# Redesigning a nanobody against oxalate decarboxylase OxdD

The target was oxalate decarboxylase OxdD from Bacillota, possibly a single domain of it: MKTERVENMCGGEGHVIIKHILGETELNGKCGLYAEVTLEPGCTLGYHEHHGESETYYILSGEGMYDDNGNSRAVKAGDVTYTPDNCGHGLLNTGLEDLVFMALIIKE

The starting nanobody, numbered sequentially rather than by an antibody scheme: QVQLVESGGGLVQAGGTLKLSCAASGSISDFVLLAWYRQAPGKQRELVASITSYRSIGYADSVKGRFTISKDNAENTLYLRMNSLKPEDTAVYYCKAYESPKRSFESYWGQGTQVTVSS

Structure prediction before any mutation:
């Protein structure tokens, strides 16, 4: 597994920690990403759109404010989000604990 | 652009109480997250307390039971009441506000207010 730290991801504040569950070979051109993602308190994964793909988050722990294609809602452990092709999303950790979620990108 | 102005800092003896205020130039009901941070000399800025628009409140372990975050939407002001102050609470205290996201995440910092706790 490879872990990377991305500063200001998609124009967001702070950093995002990405632990890649699968590498490029295992993703096999079918998925763009399967990773465990961590946002520290007050960090954001900036708003971004998906084109030719969709993205799902499965929240493992923590809490946040999710921007669902321009409409915000709170998310917490156990929640699932889905961003279809040509839609966007973003996520802010609103808690005092790490916000940890699985991210899956499926290519079309 | 929203402006945030902190006040209420000062010098206090250990065991004392202070109440910090953060006045916003706009409506604070529009913010999804309001927070107090602090930065002691030579240290990184750390999150102290937060309150969300959906009434979730959090505190750093070092201040739980001593500090209380609150807000007054009518006064457009965020507060931090600090009881049982310790010398290690000495820092510049900053307020921070995050707007409700609308295809972007915008946040704003105040300029800070100094709190000094003498032993």
């Amino acid at each position: 597994m490879k872990t990377e730290r991305v500063e200001n991801m998609c124009g967001g504040e702070g950093h995002v920690i990405i632990k890649h569950i699968l590498g490029e070979t295992e993703l096999n051109g079918k998925c763009g990403l399967y990773a465990e993602v961590t946002l520290e308190p007050g960090c954001t994964l900036g708003y971004h759109e998906h084109h030719g793909e969709s993205e799902t988050y499965y929240i493992l722990s923590g809490e946040g404010m999710y921007d669902d294609n321009g409409n915000s809602r709170a998310v917490k452990a156990g929640d699932v989000t889905y961003t279809p092709d040509n839609c966007g999303h973003g996520l802010l950790n609103t808690g005092l604990e790490d916000l940890v979620f699985m991210a899956l990108i499926i290519k079309e | 652009q929203v402006q945030l102005v902190e006040s209420g800092g000062g010098l206090v003896q250990a065991g004392g109480t202070l109440k910090l205020s953060c006045a916003a130039s706009g409506s604070i009901s529009d913010f999804v997250l309001l927070a107090w941070y602090r930065q002691a000399p030579g240290k990184q800025r750390e999150l102290v307390a937060s309150i969300t628009s959906y009434r979730s409140i959090g505190y750093a372990d070092s201040v739980k039971g001593r500090f209380t975050i609150s807000k007054d939407n009518a006064e457009n002001t965020l507060y931090l009441r600090m009881n049982s102050l310790k010398p290690e609470d000495t820092a510049v205290y900053y307020c921070k506000a995050y707007e409700s996201p609308k295809r972007s995440f915008e946040s704003y910092w105040g300029q800070g207010t100094q709190v000094t706790v003498s032993s």

Every structure and every change in binding described here was computed rather than measured.

1. The first replacement, Y98F, removed the hydroxyl from the binder's Tyr98 in CDR3. This tyrosine rested against the target's Gly42 and Leu92 and hydrogen-bonded to the Gly42 backbone. The variant was predicted to be a far looser binder than the starting design, which remained the working design. Phe98 still touched both residues, but the hydrogen bond was gone, and the binder's Arg103 lost its contacts with the target's Gly70 and its backbone-mediated bonds to Asp67 and Asn69. The hydroxyl probably helped hold the loop in place.

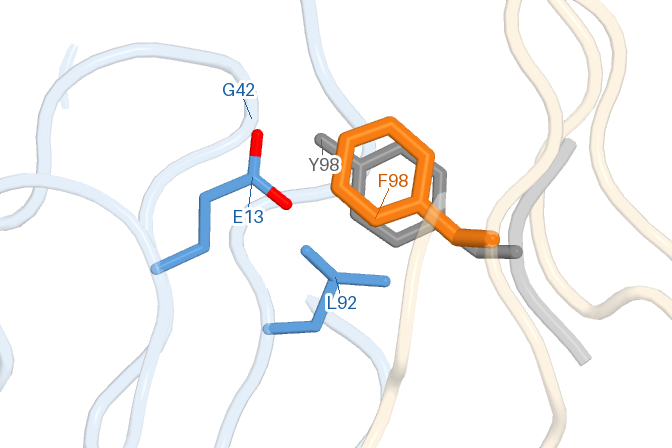
Y98F beside the target's Glu13, Gly42 and Leu92, with the old side chain in gray, the new one in orange and target residues in blue. Each close-up shows one of several predicted models, with close polar atoms joined by dashes; the text counts only contacts that most of the models share.

2. I28T put a smaller, polar side chain in CDR1, where the binder's Ile28 had no lasting contact with the target. Its predicted effect was to strengthen binding, and the variant became the working design. Thr28 made no steady contact either, and the only other difference was that the binder's Arg103 no longer lay against the target's Gly70. The contacts did not explain the gain.

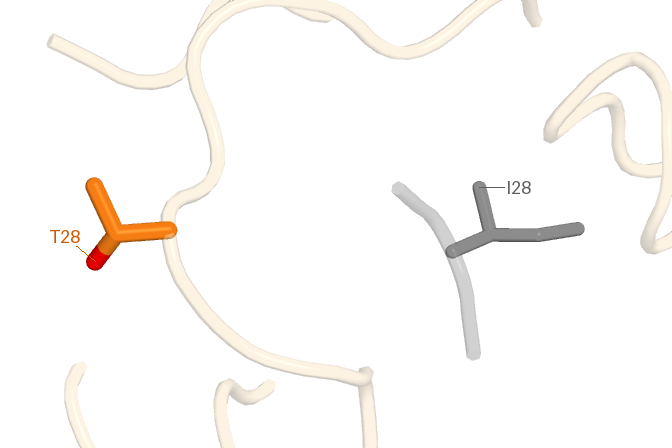
I28T, with the old binder laid onto the new pose and no target residue close enough to draw.

3. Y98I exchanged the binder's Tyr98, which lay on the target's Gly42 and Leu92 and bonded to the Gly42 backbone, for a branched aliphatic residue. In this variant, computed binding was greatly diminished, and the replacement was dropped. Ile98 kept Leu92 but lost Gly42 altogether. Further along CDR3, Ser100 picked up a hydrogen bond to the target's Ser72, while Pro101 came away from Asp67 and Ser72. Isoleucine could supply a hydrophobic surface, but it apparently lacked the reach and the polar tip that Gly42 called for.

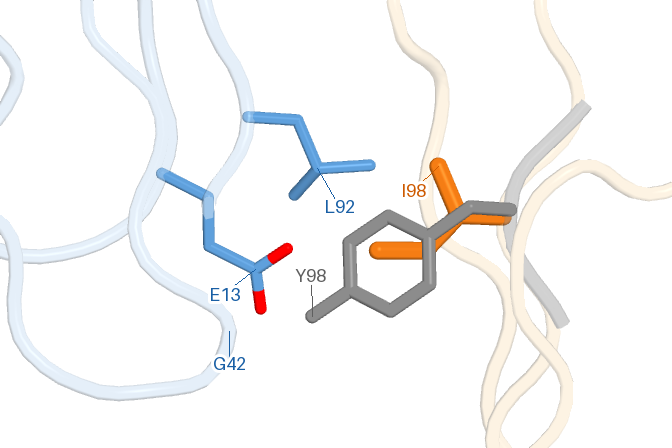
Y98I and the target's Glu13, Gly42 and Leu92.

4. In CDR2, the binder's Thr52 only grazed the target's Glu63 and Thr94. T52I, which kept the branched shape but made the side chain larger and nonpolar, was expected to lower affinity sharply and was not kept. No reliable bound arrangement emerged, so there were no new contacts to inspect. One possibility is crowding, since the binder's nearby Tyr54 and Ser56 hydrogen-bonded to this same patch of the target in the starting design.

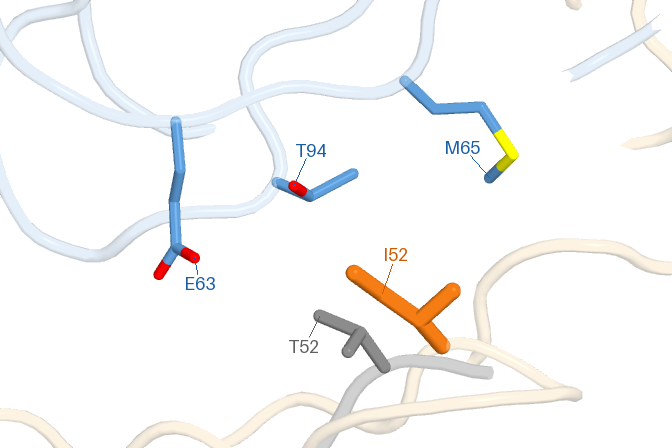
T52I with the target's Glu63, Met65 and Thr94.

5. Y98V placed a short, branched side chain where the binder's Tyr98 spanned the target's Leu92 and Gly42. The prediction was that, if tested, it would come out far behind the working design, so the tyrosine stayed. Val98 touched only Leu92, and the binder's Pro101 again lost the target's Asp67 and Ser72. As with phenylalanine and isoleucine, keeping a hydrophobic contact with Leu92 seemed insufficient once the bond to the Gly42 backbone was gone.

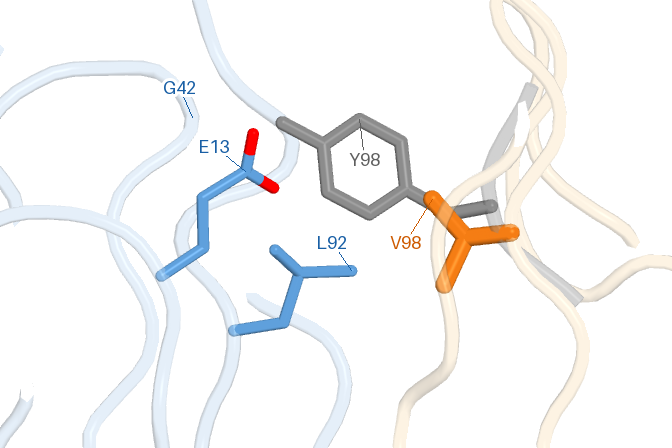
Y98V near the target's Glu13, Gly42 and Leu92.

6. T52K introduced a long, positively charged side chain at the binder's Thr52, which lightly brushed the target's Glu63 and Thr94. For this variant, the modelled interface bound much worse, and the working design was unchanged. The complex could not be placed with confidence. A lysine near a glutamate can form a salt bridge, but only if it has room to adopt the right geometry. Lysine and isoleucine differ greatly in polarity, so their shared result pointed toward size, or toward a need for threonine's own hydroxyl.

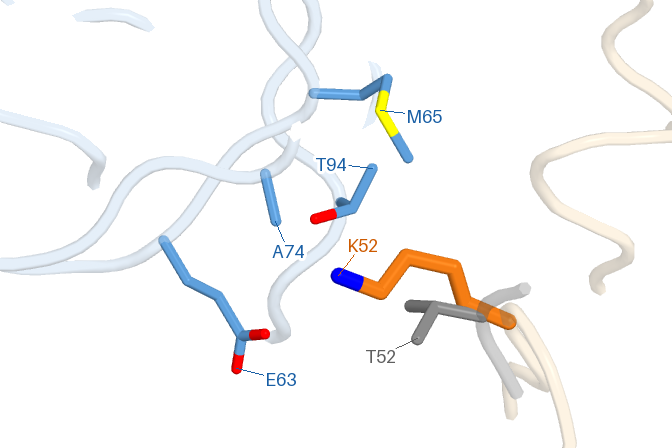
T52K alongside the target's Glu63, Met65, Ala74 and Thr94.

7. Next came G58D, which added an acidic side chain at the binder's Gly58, a CDR2 residue in slight contact with the target's Leu96. The result was a much looser predicted binder than the working design, and it was set aside. Asp58 pressed against Leu96, but it also brought its negative charge close to the target's Glu63. Repulsion may have contributed, as may the simple presence of a side chain where glycine had none.

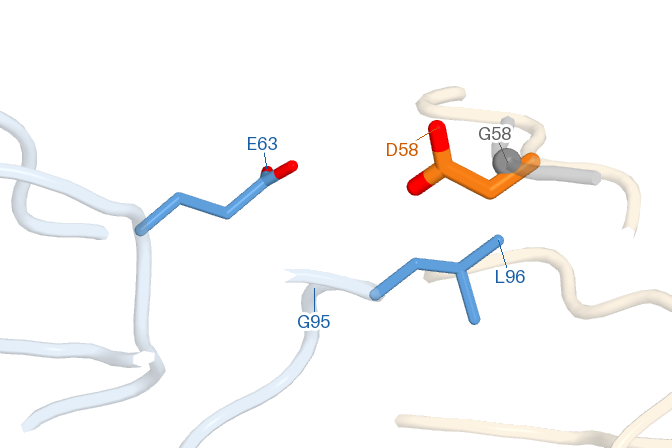
G58D and the target's Glu63, Gly95 and Leu96.

8. T52H put an imidazole ring in place of the binder's Thr52, at the fringe of the target's Glu63 and Thr94. What it did to predicted binding was weaken it severely, so threonine was retained. Once more, there was no dependable model of the complex. Hydrophobic, charged and polar aromatic residues had now all fared badly here, and each was larger than threonine. Limited space was the simplest inference: a residue that hardly touches the target can still be difficult to replace.

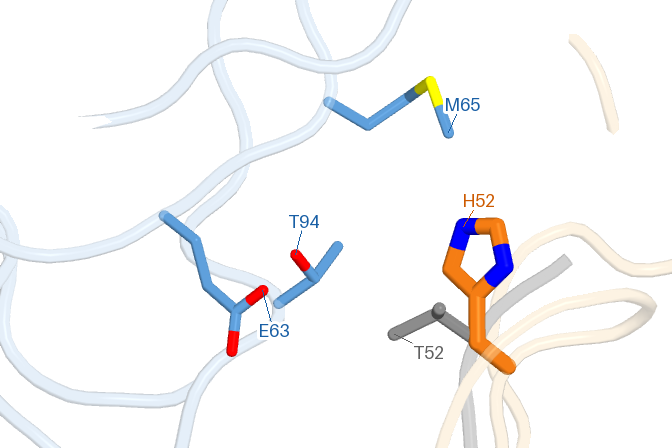
T52H with the target's Glu63, Met65 and Thr94.

9. R103M swapped the binder's Arg103 in CDR3 for a flexible, uncharged methionine. The arginine had made extensive contacts in the starting model, including a salt bridge to the target's Glu49, but in the working design it only skimmed Tyr47. Computed binding was roughly preserved, and without a gain the replacement was not adopted. Met103 skimmed Tyr47 in much the same way. This suggested that the positive charge was contributing little, and that another flexible chain offered nothing extra.

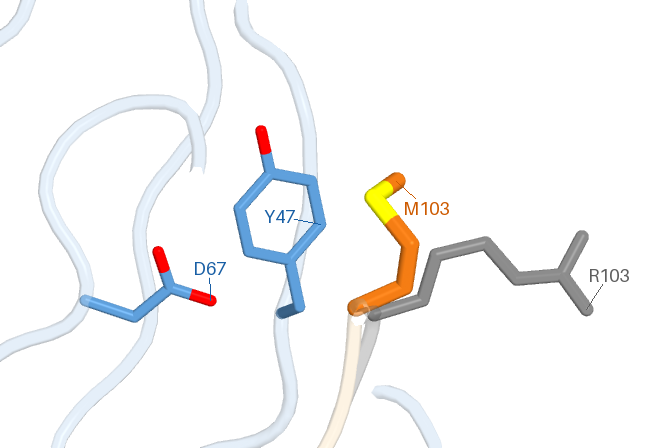
R103M beside the target's Tyr47 and Asp67.

10. The binder's Gly58 made only glancing contact with the target's Leu96. G58I, which gave it a bulky hydrophobic side chain, was expected to reduce affinity heavily and was discarded. The variant had no convincing bound pose. Because uncharged isoleucine fared badly too, charge repulsion could not be the whole story at this position. More likely there was little room for a side chain, or the nanobody relied on the backbone freedom that glycine allows.

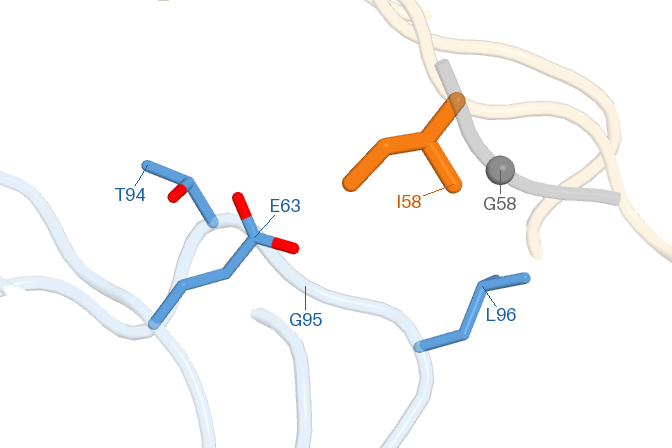
G58I near the target's Glu63, Thr94, Gly95 and Leu96.

11. L33G removed the side chain of the binder's Leu33, a CDR1 residue nestled against the target's Leu92 and Thr94. By the prediction, it would fall well behind the working design in a test, and leucine was kept. The modelled complex was too uncertain to show what happened locally. Deleting the side chain presumably left a gap against that nonpolar surface, and glycine's flexibility may also have loosened the binder's own structure.

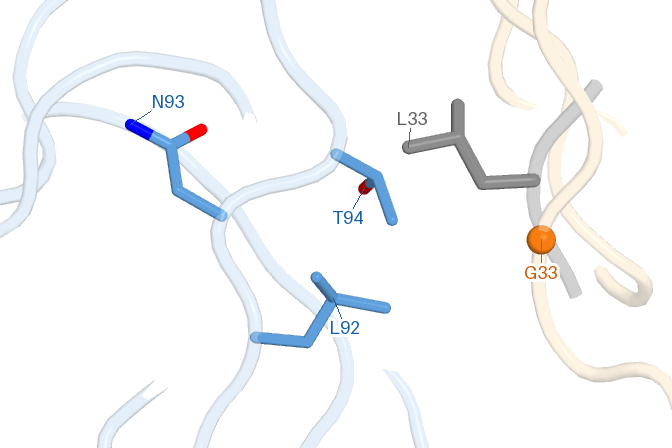
L33G and the target's Leu92, Asn93 and Thr94.

12. R103Y placed an aromatic ring at the binder's Arg103, which had just a faint contact with the target's Tyr47. With this replacement the interface was predicted to bind better, and the variant became the working design, carrying I28T with it. Tyr103 settled against the target's Tyr47, Asn69 and Gly70, and its backbone hydrogen-bonded to Asp67. Its neighbours shifted too: Ser100 bonded to the target's Ser72, and Lys102 lay against Gly70 and bonded to its backbone, while Pro101 lost its packing on Asp67 and Ser72. A broad, rigid ring probably fitted this surface better than the flexible chains of arginine or methionine.

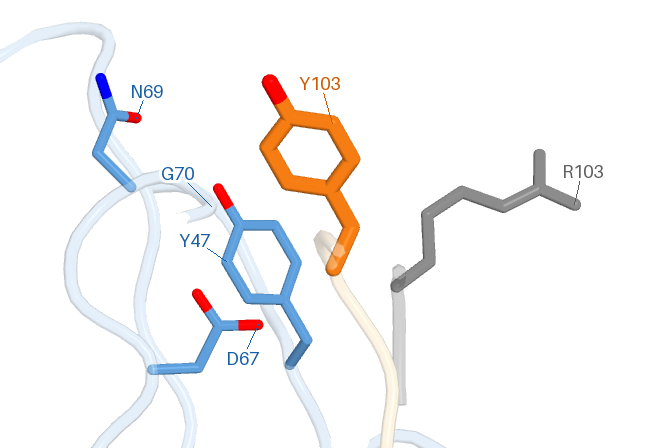
R103Y among the target's Tyr47, Asp67, Asn69 and Gly70.

13. The following variant carried S104R. The binder's Ser104, in CDR3, hydrogen-bonded through its backbone to the target's Asp67. The replacement gave a looser predicted binder than the working design and was not carried forward. Arg104 did form a salt bridge with Asp67 and leaned on Tyr47. The binder's Leu33 also gained contact with the target's Leu92, and Pro101 returned to Asp67 and Ser72. However, Ser100 lost its bond to Ser72, and Lys102 lost its hold on Gly70. The new salt bridge seemed to come at the cost of a better loop arrangement.

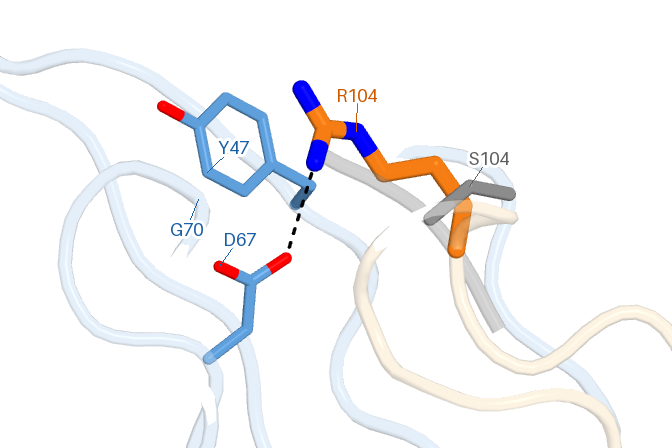
S104R with the target's Tyr47, Asp67 and Gly70.

14. P101D replaced the binder's Pro101, a CDR3 residue that now hardly met the target's Asp67, with an acidic one. Its computed effect was to leave binding about as it was, so the working design kept its proline. Asp101 was just as marginal a contact. The binder's Lys102 lost its hydrogen bonds to the target's Gly70 and Asn71, and Phe105 came off Gly90. Position 101 appeared tolerant, perhaps because it was so loosely engaged, though the contacts did not show why those losses cost so little.

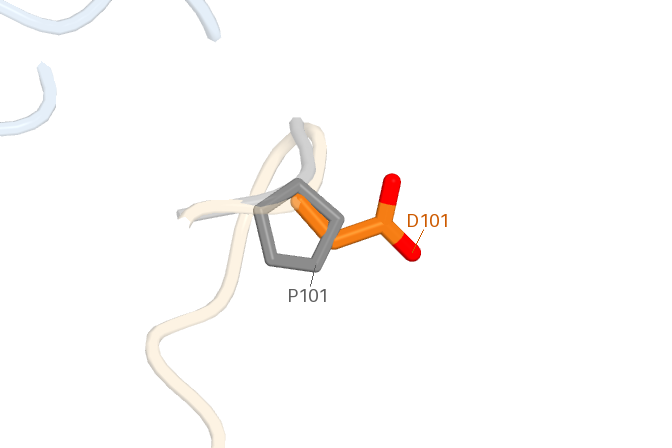
P101D, with no target residue near enough to be drawn.

15. Y98A cut the binder's Tyr98 back to a methyl group, removing the ring that covered the target's Gly42 and Leu92 and the hydroxyl that bonded to the Gly42 backbone. Predicted binding was drastically diminished, and the variant was abandoned. Ala98 scarcely reached Leu92. Every substitute tried here, whether aromatic, branched or small, lacked the hydroxyl and did much worse. The ring most likely served both to pack and to position that hydrogen bond.

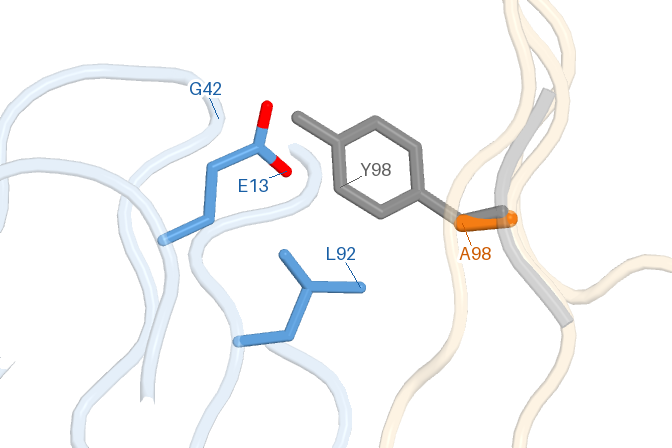
Y98A beside the target's Glu13, Gly42 and Leu92.

16. The binder's Lys102, in CDR3, lay along the target's Gly70 and hydrogen-bonded to both its backbone and Asn71. K102S, which shortened the side chain and removed its charge, was expected to lower affinity and was not kept. Ser102 preserved the bond to Gly70 but lost the packing and the link to Asn71. The binder's Pro101 gained contacts with the target's Met65, Asp67 and Ser72, while Ser104 lost its backbone bond to Asp67 and Phe105 left Met65. Lysine's length probably helped seat this stretch of the loop.

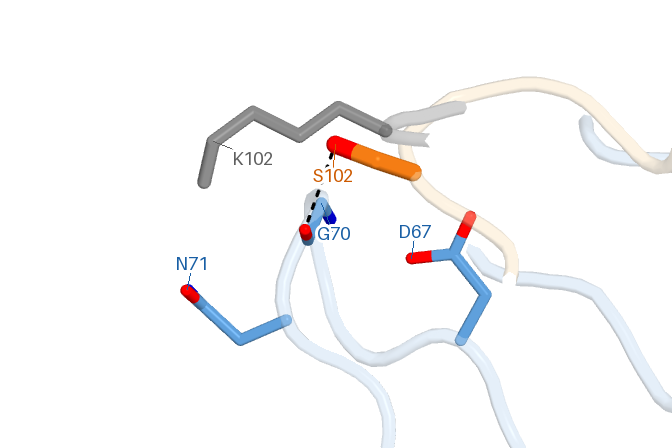
K102S and the target's Asp67, Gly70 and Asn71.

The best design overall combined I28T and R103Y. It had a confidently modelled interface and was predicted to bind far better than the starting nanobody.

Its sequence was: QVQLVESGGGLVQAGGTLKLSCAASGSTSDFVLLAWYRQAPGKQRELVASITSYRSIGYADSVKGRFTISKDNAENTLYLRMNSLKPEDTAVYYCKAYESPKYSFESYWGQGTQVTVSS

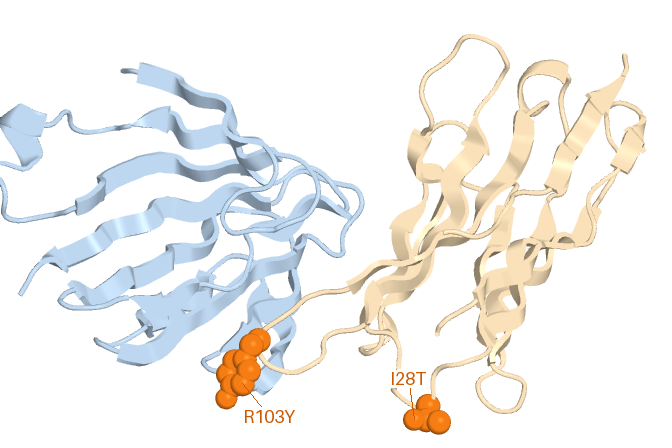
The whole final complex, with the target in pale blue, the binder in pale orange and the side chains that differ from the start as orange spheres.

For this target, the predictions favored an interface carried largely by the binder's CDR3. Position 98 needed tyrosine, with its ring on the target's Gly42 and Leu92 and its hydroxyl at the Gly42 backbone. Position 103 did best with an aromatic ring against Tyr47, Asn69 and Gly70, supported by a long lysine at 102 and a small serine at 104. Outside CDR3, the models preferred leucine at 33 near the target's Thr94, threonine at 52 and glycine at 58. Threonine at 28 also helped, for reasons the contacts did not reveal.

Other contacts persisted from start to finish, although their importance was never probed. The binder's Phe105 covered a patch including the target's Thr44, Leu91 and Leu92, while Val32 met Met65 and Leu47 met Leu96. Its Tyr54 and Ser56 hydrogen-bonded to the target's Glu63, and its Lys96 and Ser107 engaged Glu13.

The predictions argued against adding bulk at binder positions 52 or 58, placing an acid near the target's Glu63, stripping the side chain from position 33, or giving up the hydroxyl at 98. They also favored keeping the fit of CDR3 as a whole over gaining a salt bridge at position 104.